Biochemist: Which surface of the target, a bacterial streptothricin hydrolase, does this 63-residue minibinder cover?

The target sequence is: MPTALLIIDVQHALCTGAEAVADASRTIANINLLSQRARAARVPVIFVQHEDAGSLRHDSEGWQLAQGLENTPQDIRLRKRGSDAFHQTELQSMLKMRHISQLVICGMQTEFCVESTVRRALALGYPVTLAGDGHTTTHNGVLEAASIVAHHNATLSNLGAYGVRTTIQAAHDITF

The starting binder is: MSEAQMRREIRRALELLRDFPEAEENPFDTPGMSMLEQQQIVRAYYMARTNPEFLRLYLEMAR

Structure prediction before any mutation:
């Protein structure tokens, strides 16, 4: 099955300072393992970068891909302004042009852009493998980041009635 | 969360509310504010509701 790796919003503003996600370095290391394997298998690697005002303004320091996130000129970049990486972007057109029929998804933040994109991918008919240790977030004042991650792994893998599903795997176990 | 971490989060929220006073009532419709900045305000709101020490520090630092 033709696959693409989708790396969502692993950007400087989310990984440093007061906005820093939990376990940013470990999460980035797991994502790099995925991207290395994807490139070795000639699977497209797509970096999604969110932009809006403030620290995520296009071309700002905060908007750039995070330090330590491996990327190459052959990797694909996609800009988005909504939480869902499909919303008003070229993503579906890019996937169709390349005959992609399933996705591996990782990135930030678990309960925002990762969740929104997974749910949209399922609704569009893409089976999803979510890297269970390849996404993270901050606390939200109600739950700690680790609880949010664990909750979403459980919940997203249990979404039914799409005709396709999300499978959770650790980054180390994901092959292309 | 340590006191140092609480103070950093409170300081950030107060800076945002100084720069965007309308966000105190509705951060989601505040022009010029990024989604990360909206999240910082909302997160501080919920911390103040669930953590009495956070609320105490917030009120102290808001003076």
């Amino acid at each position: 099955m033709p696959t693409a790796l989708l790396i969502i919003d692993v950007q400087h503003a989310l990984c440093t300072g007061a906005e820093a996600v939990a376990d940013a370095s470990r999460t980035i290391a797991n994502i790099n393992l995925l991207s290395q394997r994807a490139r070795a298998a000639r699977v497209p690697v797509i970096f999604v970068q969110h932009e809006d005002a403030g620290s995520l303004r296009h071309d700002s320091e905060g908007w750039q891909l995070a330090q330590g996130l491996e990327n190459t000129p052959q990797d694909i970049r996609l800009r988005k302004r909504g939480s869902d990486a499909f919303h008003q972007t070229e993503l579906q057109s890019m996937l169709k042009m390349r005959h992609i029929s399933q996705l591996v998804i990782c990135g930030m933040q678990t309960e925002f852009c990762v969740e929104s994109t997974v749910r949209r991918a399922l609704a569009l008919g893409y089976p999803v493998t979510l890297a269970g240790d390849g996404h993270t977030t901050t606390h939200n004042g109600v739950l700690e980041a680790a609880s949010i991650v664990a909750h979403h792994n459980a919940t997203l893998s249990n979404l039914g009635a799409y005709g396709v599903r999300t499978t959770i795997q650790a980054a180390h176990d994901i092959t292309f | 969360m340590s006191e140092a971490q609480m103070r950093r989060e409170i300081r950030r929220a107060l800076e945002l509310l100084r720069d965007f006073p309308e966000a105190e009532e509705n951060p989601f419709d505040t022009p010029g504010m990024s989604m990360l900045e909206q999240q910082q305000i909302v997160r501080a709101y919920y911390m103040a509701r669930t953590n009495p020490e956070f609320l105490r520090l917030y009120l102290e630092m808001a003076r």

Structural biologist: A surface made mostly of loops, including target Ala13, Leu14 and Glu19, the stretch from His50 to Leu56, Gln109 and Phe112, and the loop from Thr138 to Val142. The binder meets it mainly with helix 3. All structures and binding effects here are computed predictions, not experimental results.

Biochemist: With the starting binder as the current lead, what does Met47→Asn do?

Structural biologist: Met47, on helix 3, rests against target His139 and Gly141. Predicted affinity falls steeply. The mutant has no reliable bound position, so I can only infer that a polar amide suits this spot poorly.

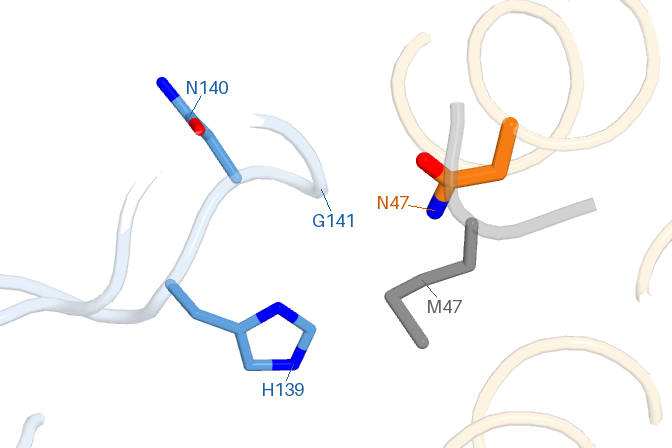
Met47→Asn, with the old side chain gray, the new one orange, and target His139, Asn140 and Gly141 blue. In every panel, a dashed line is a polar contact in that particular model; the description keeps to bonds found in a majority of the models.

Biochemist: And Gln40→Ala, on the same helix?

Structural biologist: Gln40 lies against target Glu19. The mutation is predicted to be harmless, with no gain. Alanine hardly reaches Glu19, but binder Arg12 forms a salt bridge with it, which may compensate.

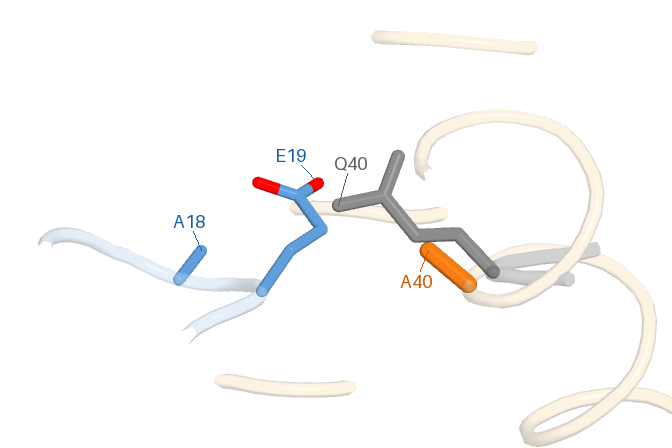
Gln40→Ala beside target Ala18 and Glu19.

Biochemist: What about Glu37→Gly?

Structural biologist: Glu37, on helix 3, only grazes target Gly54 and Ser55. The predicted effect is strongly negative, and the binder's placement becomes uncertain. Such light contacts don't explain that, though glycine's flexibility may destabilize the helix.

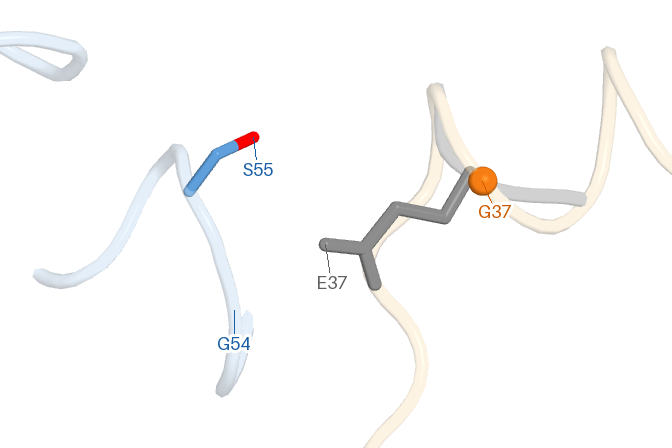
Glu37→Gly near target Gly54 and Ser55.

Biochemist: How does Met33→Phe fare?

Structural biologist: Met33 sits in the loop before helix 3, brushing target Ala53. Predicted affinity holds steady. Phenylalanine makes the same faint contact, so the position is probably peripheral, although binder Met35 now also meets target Cys113.

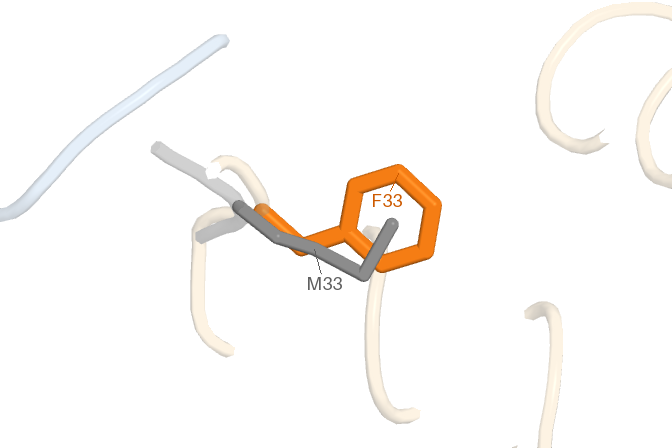
Met33→Phe, with no target residue close enough to be drawn.

Biochemist: Over on helix 1, what does Glu9→His do?

Structural biologist: Glu9 hydrogen-bonds to target His139. The mutation is predicted to be very harmful. No dependable complex emerges; perhaps the rigid ring fits badly where a flexible chain was.

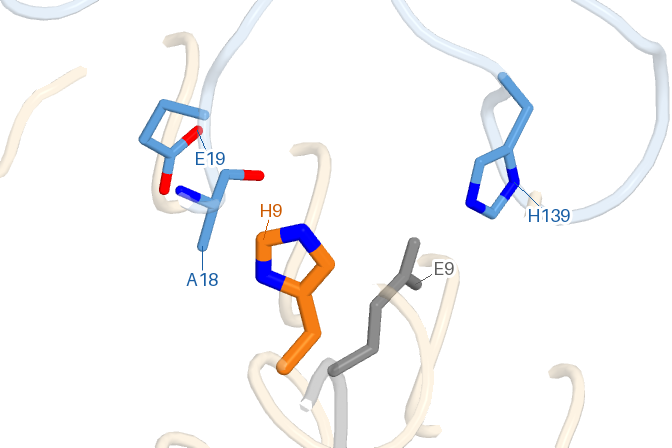
Glu9→His laid onto the current lead's pose, with target Ala18, Glu19 and His139.

Biochemist: And Leu36→Phe?

Structural biologist: Leu36, on helix 3, nestles into a hydrophobic patch of target Ala13, Leu14 and Leu56. Predicted affinity falls, and the new contacts are uncertain. Both residues are hydrophobic, so the ring's size or flat shape is the likely problem.

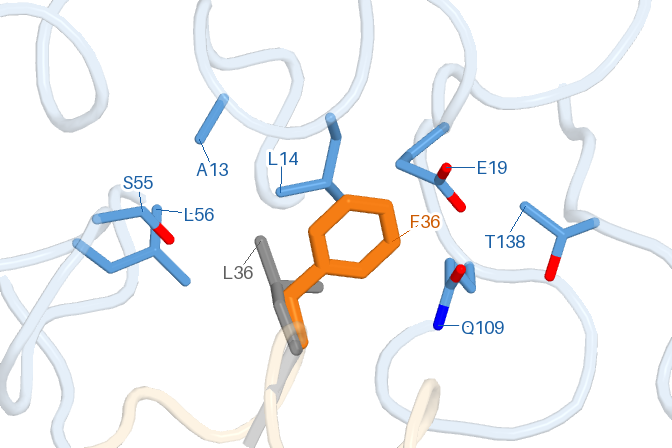
Leu36→Phe among target residues including Ala13, Leu14 and Leu56.

Biochemist: What happens with Met47→Leu?

Structural biologist: This replaces the methionine touching target His139 and Gly141. The predicted effect is negative, with no clear docking arrangement. Branched leucine may adapt to that loop less easily than flexible methionine.

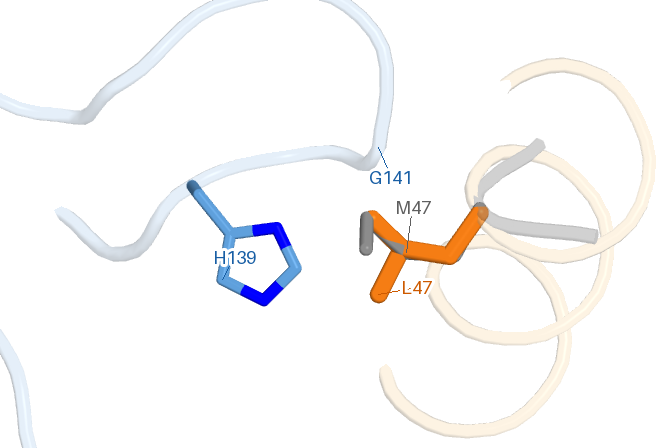
Met47→Leu laid onto the current lead's pose, with target His139 and Gly141.

Biochemist: How about Ser34→Lys?

Structural biologist: Ser34, in the loop just before helix 3, skims target Asp52 through Ser55. Lysine is predicted to be harmful, and the mutant can't be placed with confidence. Despite the nearby acid, there may be too little room for a long side chain.

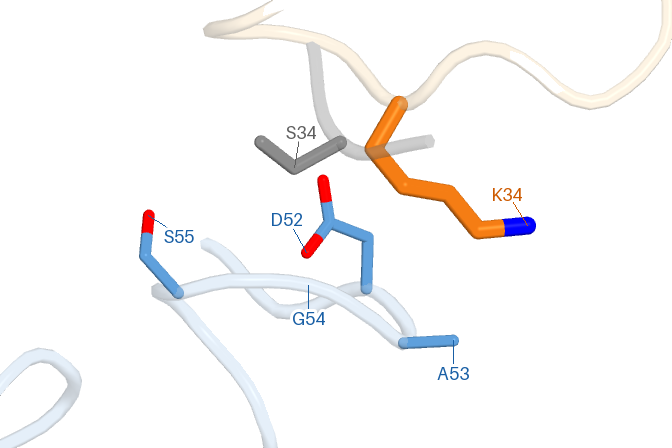
Ser34→Lys beside target Asp52, Ala53, Gly54 and Ser55.

Biochemist: And Arg43→His?

Structural biologist: From helix 3, Arg43 hydrogen-bonds to target Thr138 and lies along His139 and Asn140. Predicted affinity falls sharply, leaving the binding mode unresolved. Histidine is shorter and mostly neutral, so it probably can't match arginine's reach or hydrogen bonding.

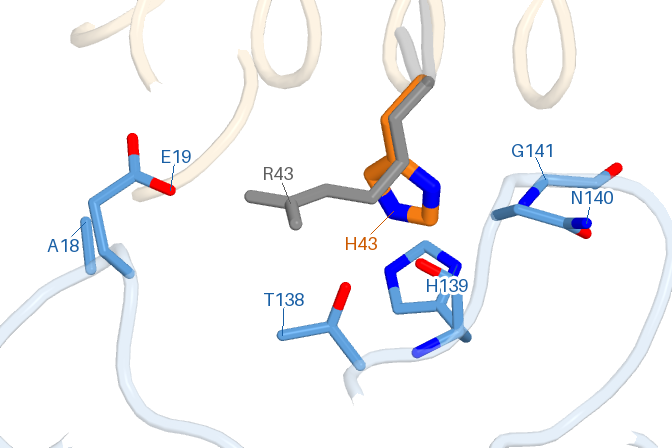
Arg43→His laid onto the current lead's pose, with target Ala18, Glu19 and Thr138 through Gly141.

Biochemist: What does Tyr46→Ser do?

Structural biologist: Tyr46, a turn further along, covers target Gly141 and Val142. The predicted effect is negative. There is no trustworthy structure to inspect, but a small polar group may be a poor partner for this nonpolar spot.

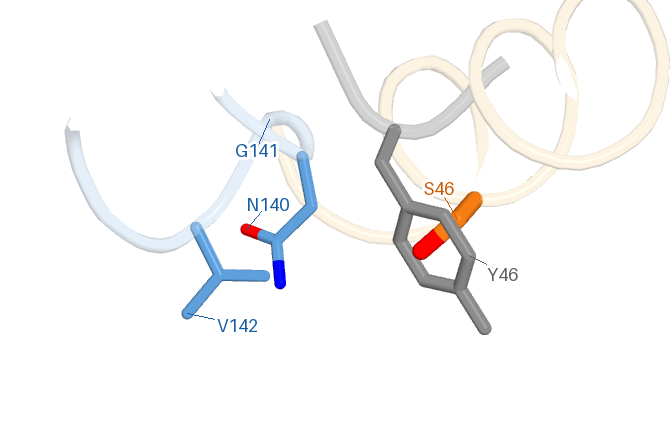
Tyr46→Ser near target Asn140, Gly141 and Val142.

Biochemist: How does Glu9→Leu compare with the current lead?

Structural biologist: It replaces the glutamate bonded to target His139, and predicted affinity is about the same. Leucine just brushes target Glu19, while binder Leu36 loses contact with target Ala13. The hydrogen bond therefore seems dispensable.

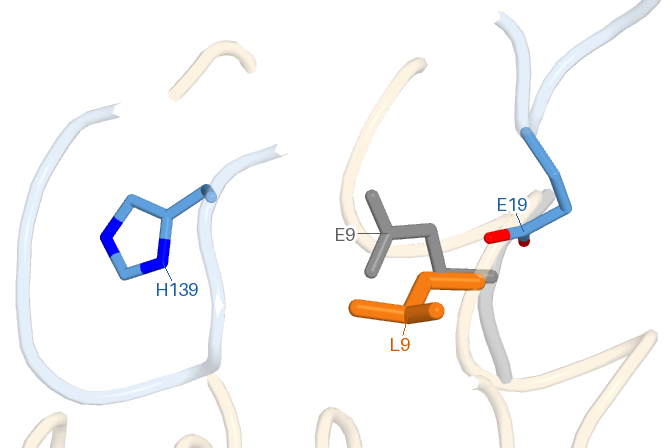
Glu9→Leu with target Glu19 and His139.

Biochemist: And Met47→Ser?

Structural biologist: Again the methionine against target His139 and Gly141 goes. Predicted affinity rises, and this mutant becomes the current lead. Serine scarcely touches either residue, so its own contacts don't explain the gain. Being smaller than methionine, asparagine or leucine, it may let the helix settle more comfortably against the loop.

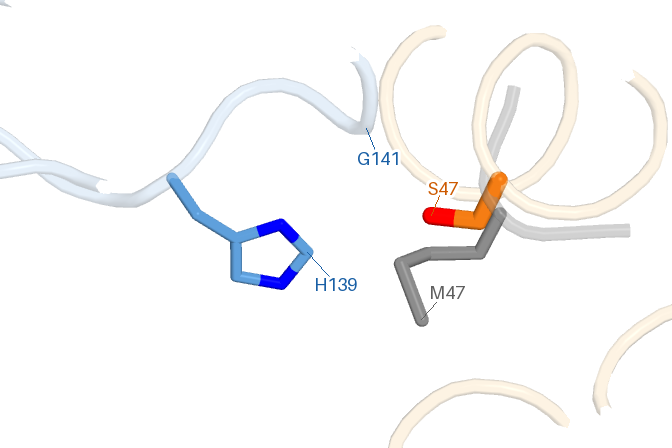
Met47→Ser beside target His139 and Gly141.

Biochemist: With Ser47 carried forward, what does Tyr46→Ala do?

Structural biologist: It removes the ring lying over target Gly141 and Val142. The predicted effect is neutral. Alanine still contacts Gly141, and may do better than serine here because it is nonpolar and favors helices. The two mutants also differ at position 47, however, so the comparison is imperfect.

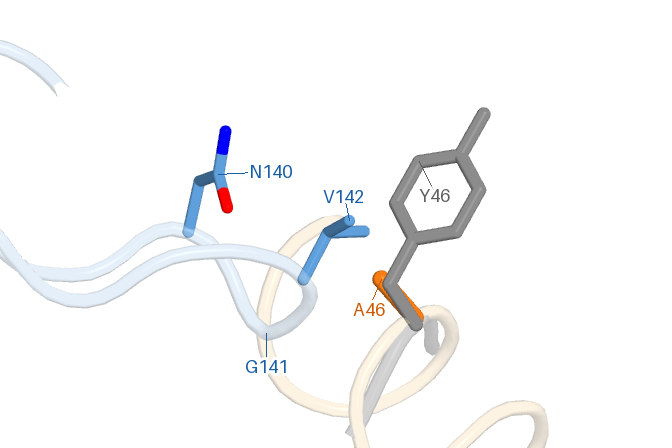
Tyr46→Ala near target Asn140, Gly141 and Val142.

Biochemist: What about Glu9→Asp?

Structural biologist: In the current lead, Glu9 bonds to target His139 and sits near the like charge of target Glu19. The predicted effect is strongly negative. Aspartate keeps the hydrogen bond, but Glu19 loses a salt bridge with binder Arg43 and gains one with binder Arg12. The shorter chain may hold its bond at the cost of strain, though the contacts don't establish that.

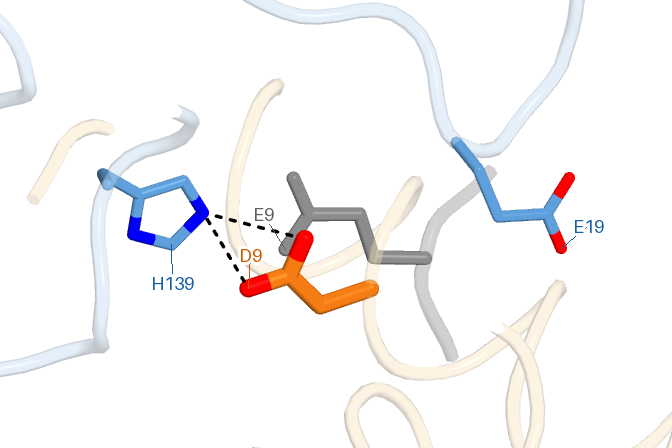
Glu9→Asp with target Glu19 and His139.

Biochemist: And Glu9→Arg?

Structural biologist: That reverses the charge next to target Glu19 and His139. Predicted affinity is essentially unchanged. Arg9 forms a salt bridge with Glu19 and bonds to the His139 backbone. Meanwhile binder Arg43 trades contacts with target Glu19, Thr138 and His139 for ones with Gln109, Glu111 and Thr137, so gains and losses may cancel.

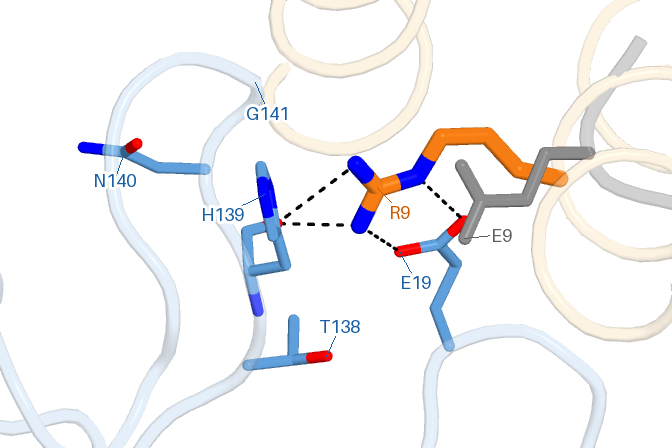
Glu9→Arg with target Glu19 and Thr138 through Gly141.

Biochemist: How does Arg12→Glu fare?

Structural biologist: Arg12, on helix 1, has no consistent contact with the target. The mutation is predicted to be harmful. The new glutamate presses against target Glu19, and the two negative charges probably repel.

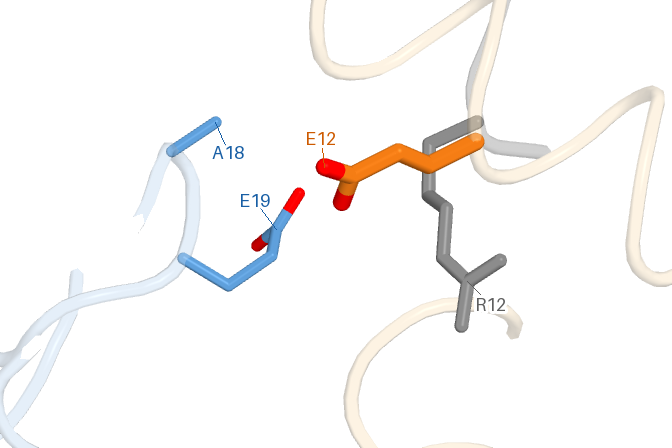
Arg12→Glu beside target Ala18 and Glu19.

Biochemist: What happens with Ser47→Tyr?

Structural biologist: Ser47 lightly touches target His139 and Gly141. Predicted affinity falls a long way, with no convincing bound arrangement. A bulky ring probably crowds the loop, consistent with the smallest residue tried here doing best.

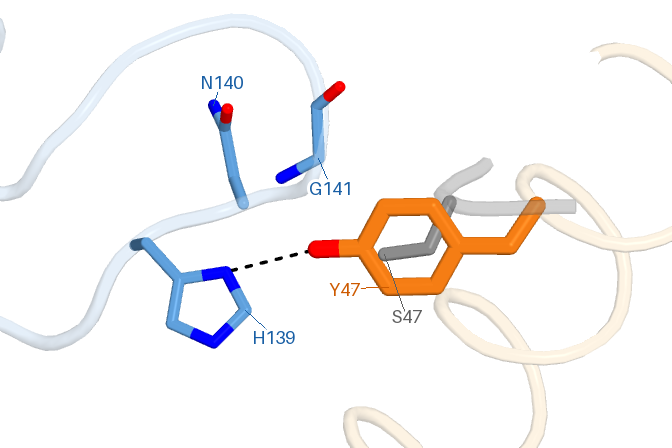
Ser47→Tyr near target His139, Asn140 and Gly141.

Biochemist: And Ser34→Gly?

Structural biologist: Ser34 grazes target Asp52, Gly54 and Ser55 in the current lead. Glycine is predicted to be helpful, so this mutant takes over as the current lead. It only brushes Asp52 and Gly54, but binder Met35 gains contact with target Cys113, and binder Glu37 settles onto target Gly54, albeit near the like charge of Asp52. Removing the side chain may allow a closer fit, which would also account for the lysine result.

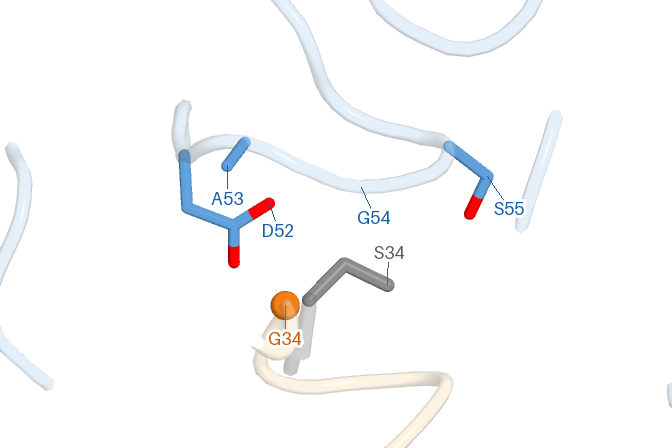
Ser34→Gly beside target Asp52, Ala53, Gly54 and Ser55.

Biochemist: With Gly34 and Ser47 in place, what does Met35→Arg do?

Structural biologist: Met35, on helix 3, lies against target His50 and Cys113, and its backbone hydrogen-bonds to target Asp52. The predicted effect is neutral, so methionine stays. Arginine keeps the His50 contact and the backbone bond, which may be what matters most. It loses Cys113 and approaches the positive charge of target Lys80. Elsewhere, binder Arg43 loses its bond to target Thr138, perhaps offset by binder Glu9 no longer sitting close to target Glu19.

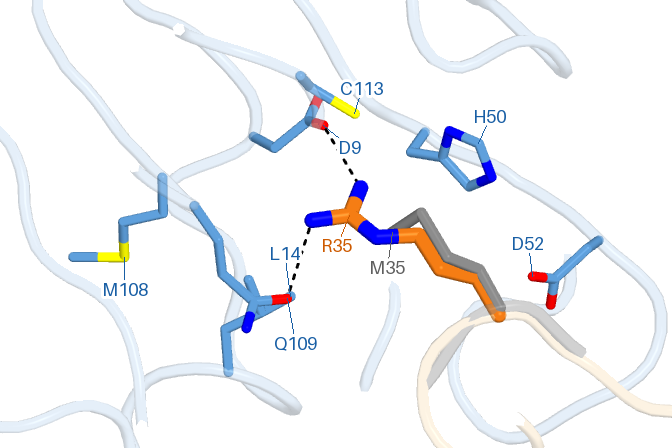
Met35→Arg among target residues including His50, Asp52 and Cys113.

Biochemist: Which design comes out best overall?

Structural biologist: The one carrying Ser34→Gly and Met47→Ser. Its predicted binding is far better than that of the starting binder, and its interface is modelled with confidence.

Its sequence is: MSEAQMRREIRRALELLRDFPEAEENPFDTPGMGMLEQQQIVRAYYSARTNPEFLRLYLEMAR

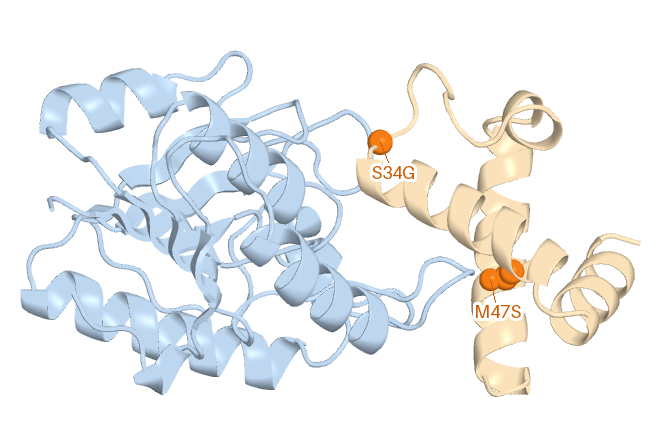
The whole final complex, with the target pale blue, the binder pale orange, and the side chains that differ from the start as orange spheres.

Biochemist: So what does this target want from a binder?

Structural biologist: The predictions favor a helix lying close against its loops. Binder Leu36 fills the patch of target Ala13, Leu14 and Leu56, where leucine is preferred to phenylalanine. Binder Arg43 supplies a long, positive side chain linking target Glu19 with Thr138 and His139. Binder position 35 accepts a long, flexible chain against target His50, and binder Glu37 hydrogen-bonds to target Ser55. Binder Gln39 and Thr50 bond to target Gln109 and Gly141, respectively, though no mutant tests them.

They also favor very small residues at two binder positions: glycine at 34 and serine at 47. Positions 33 and 40 tolerate the changes tried, 46 takes tyrosine or alanine, and 9 accepts glutamate, leucine or arginine. They disfavor larger side chains at 34 and 47, glycine at helical position 37, serine at 46, histidine at 9 or 43, aspartate at 9, and a negative charge at 12 facing target Glu19.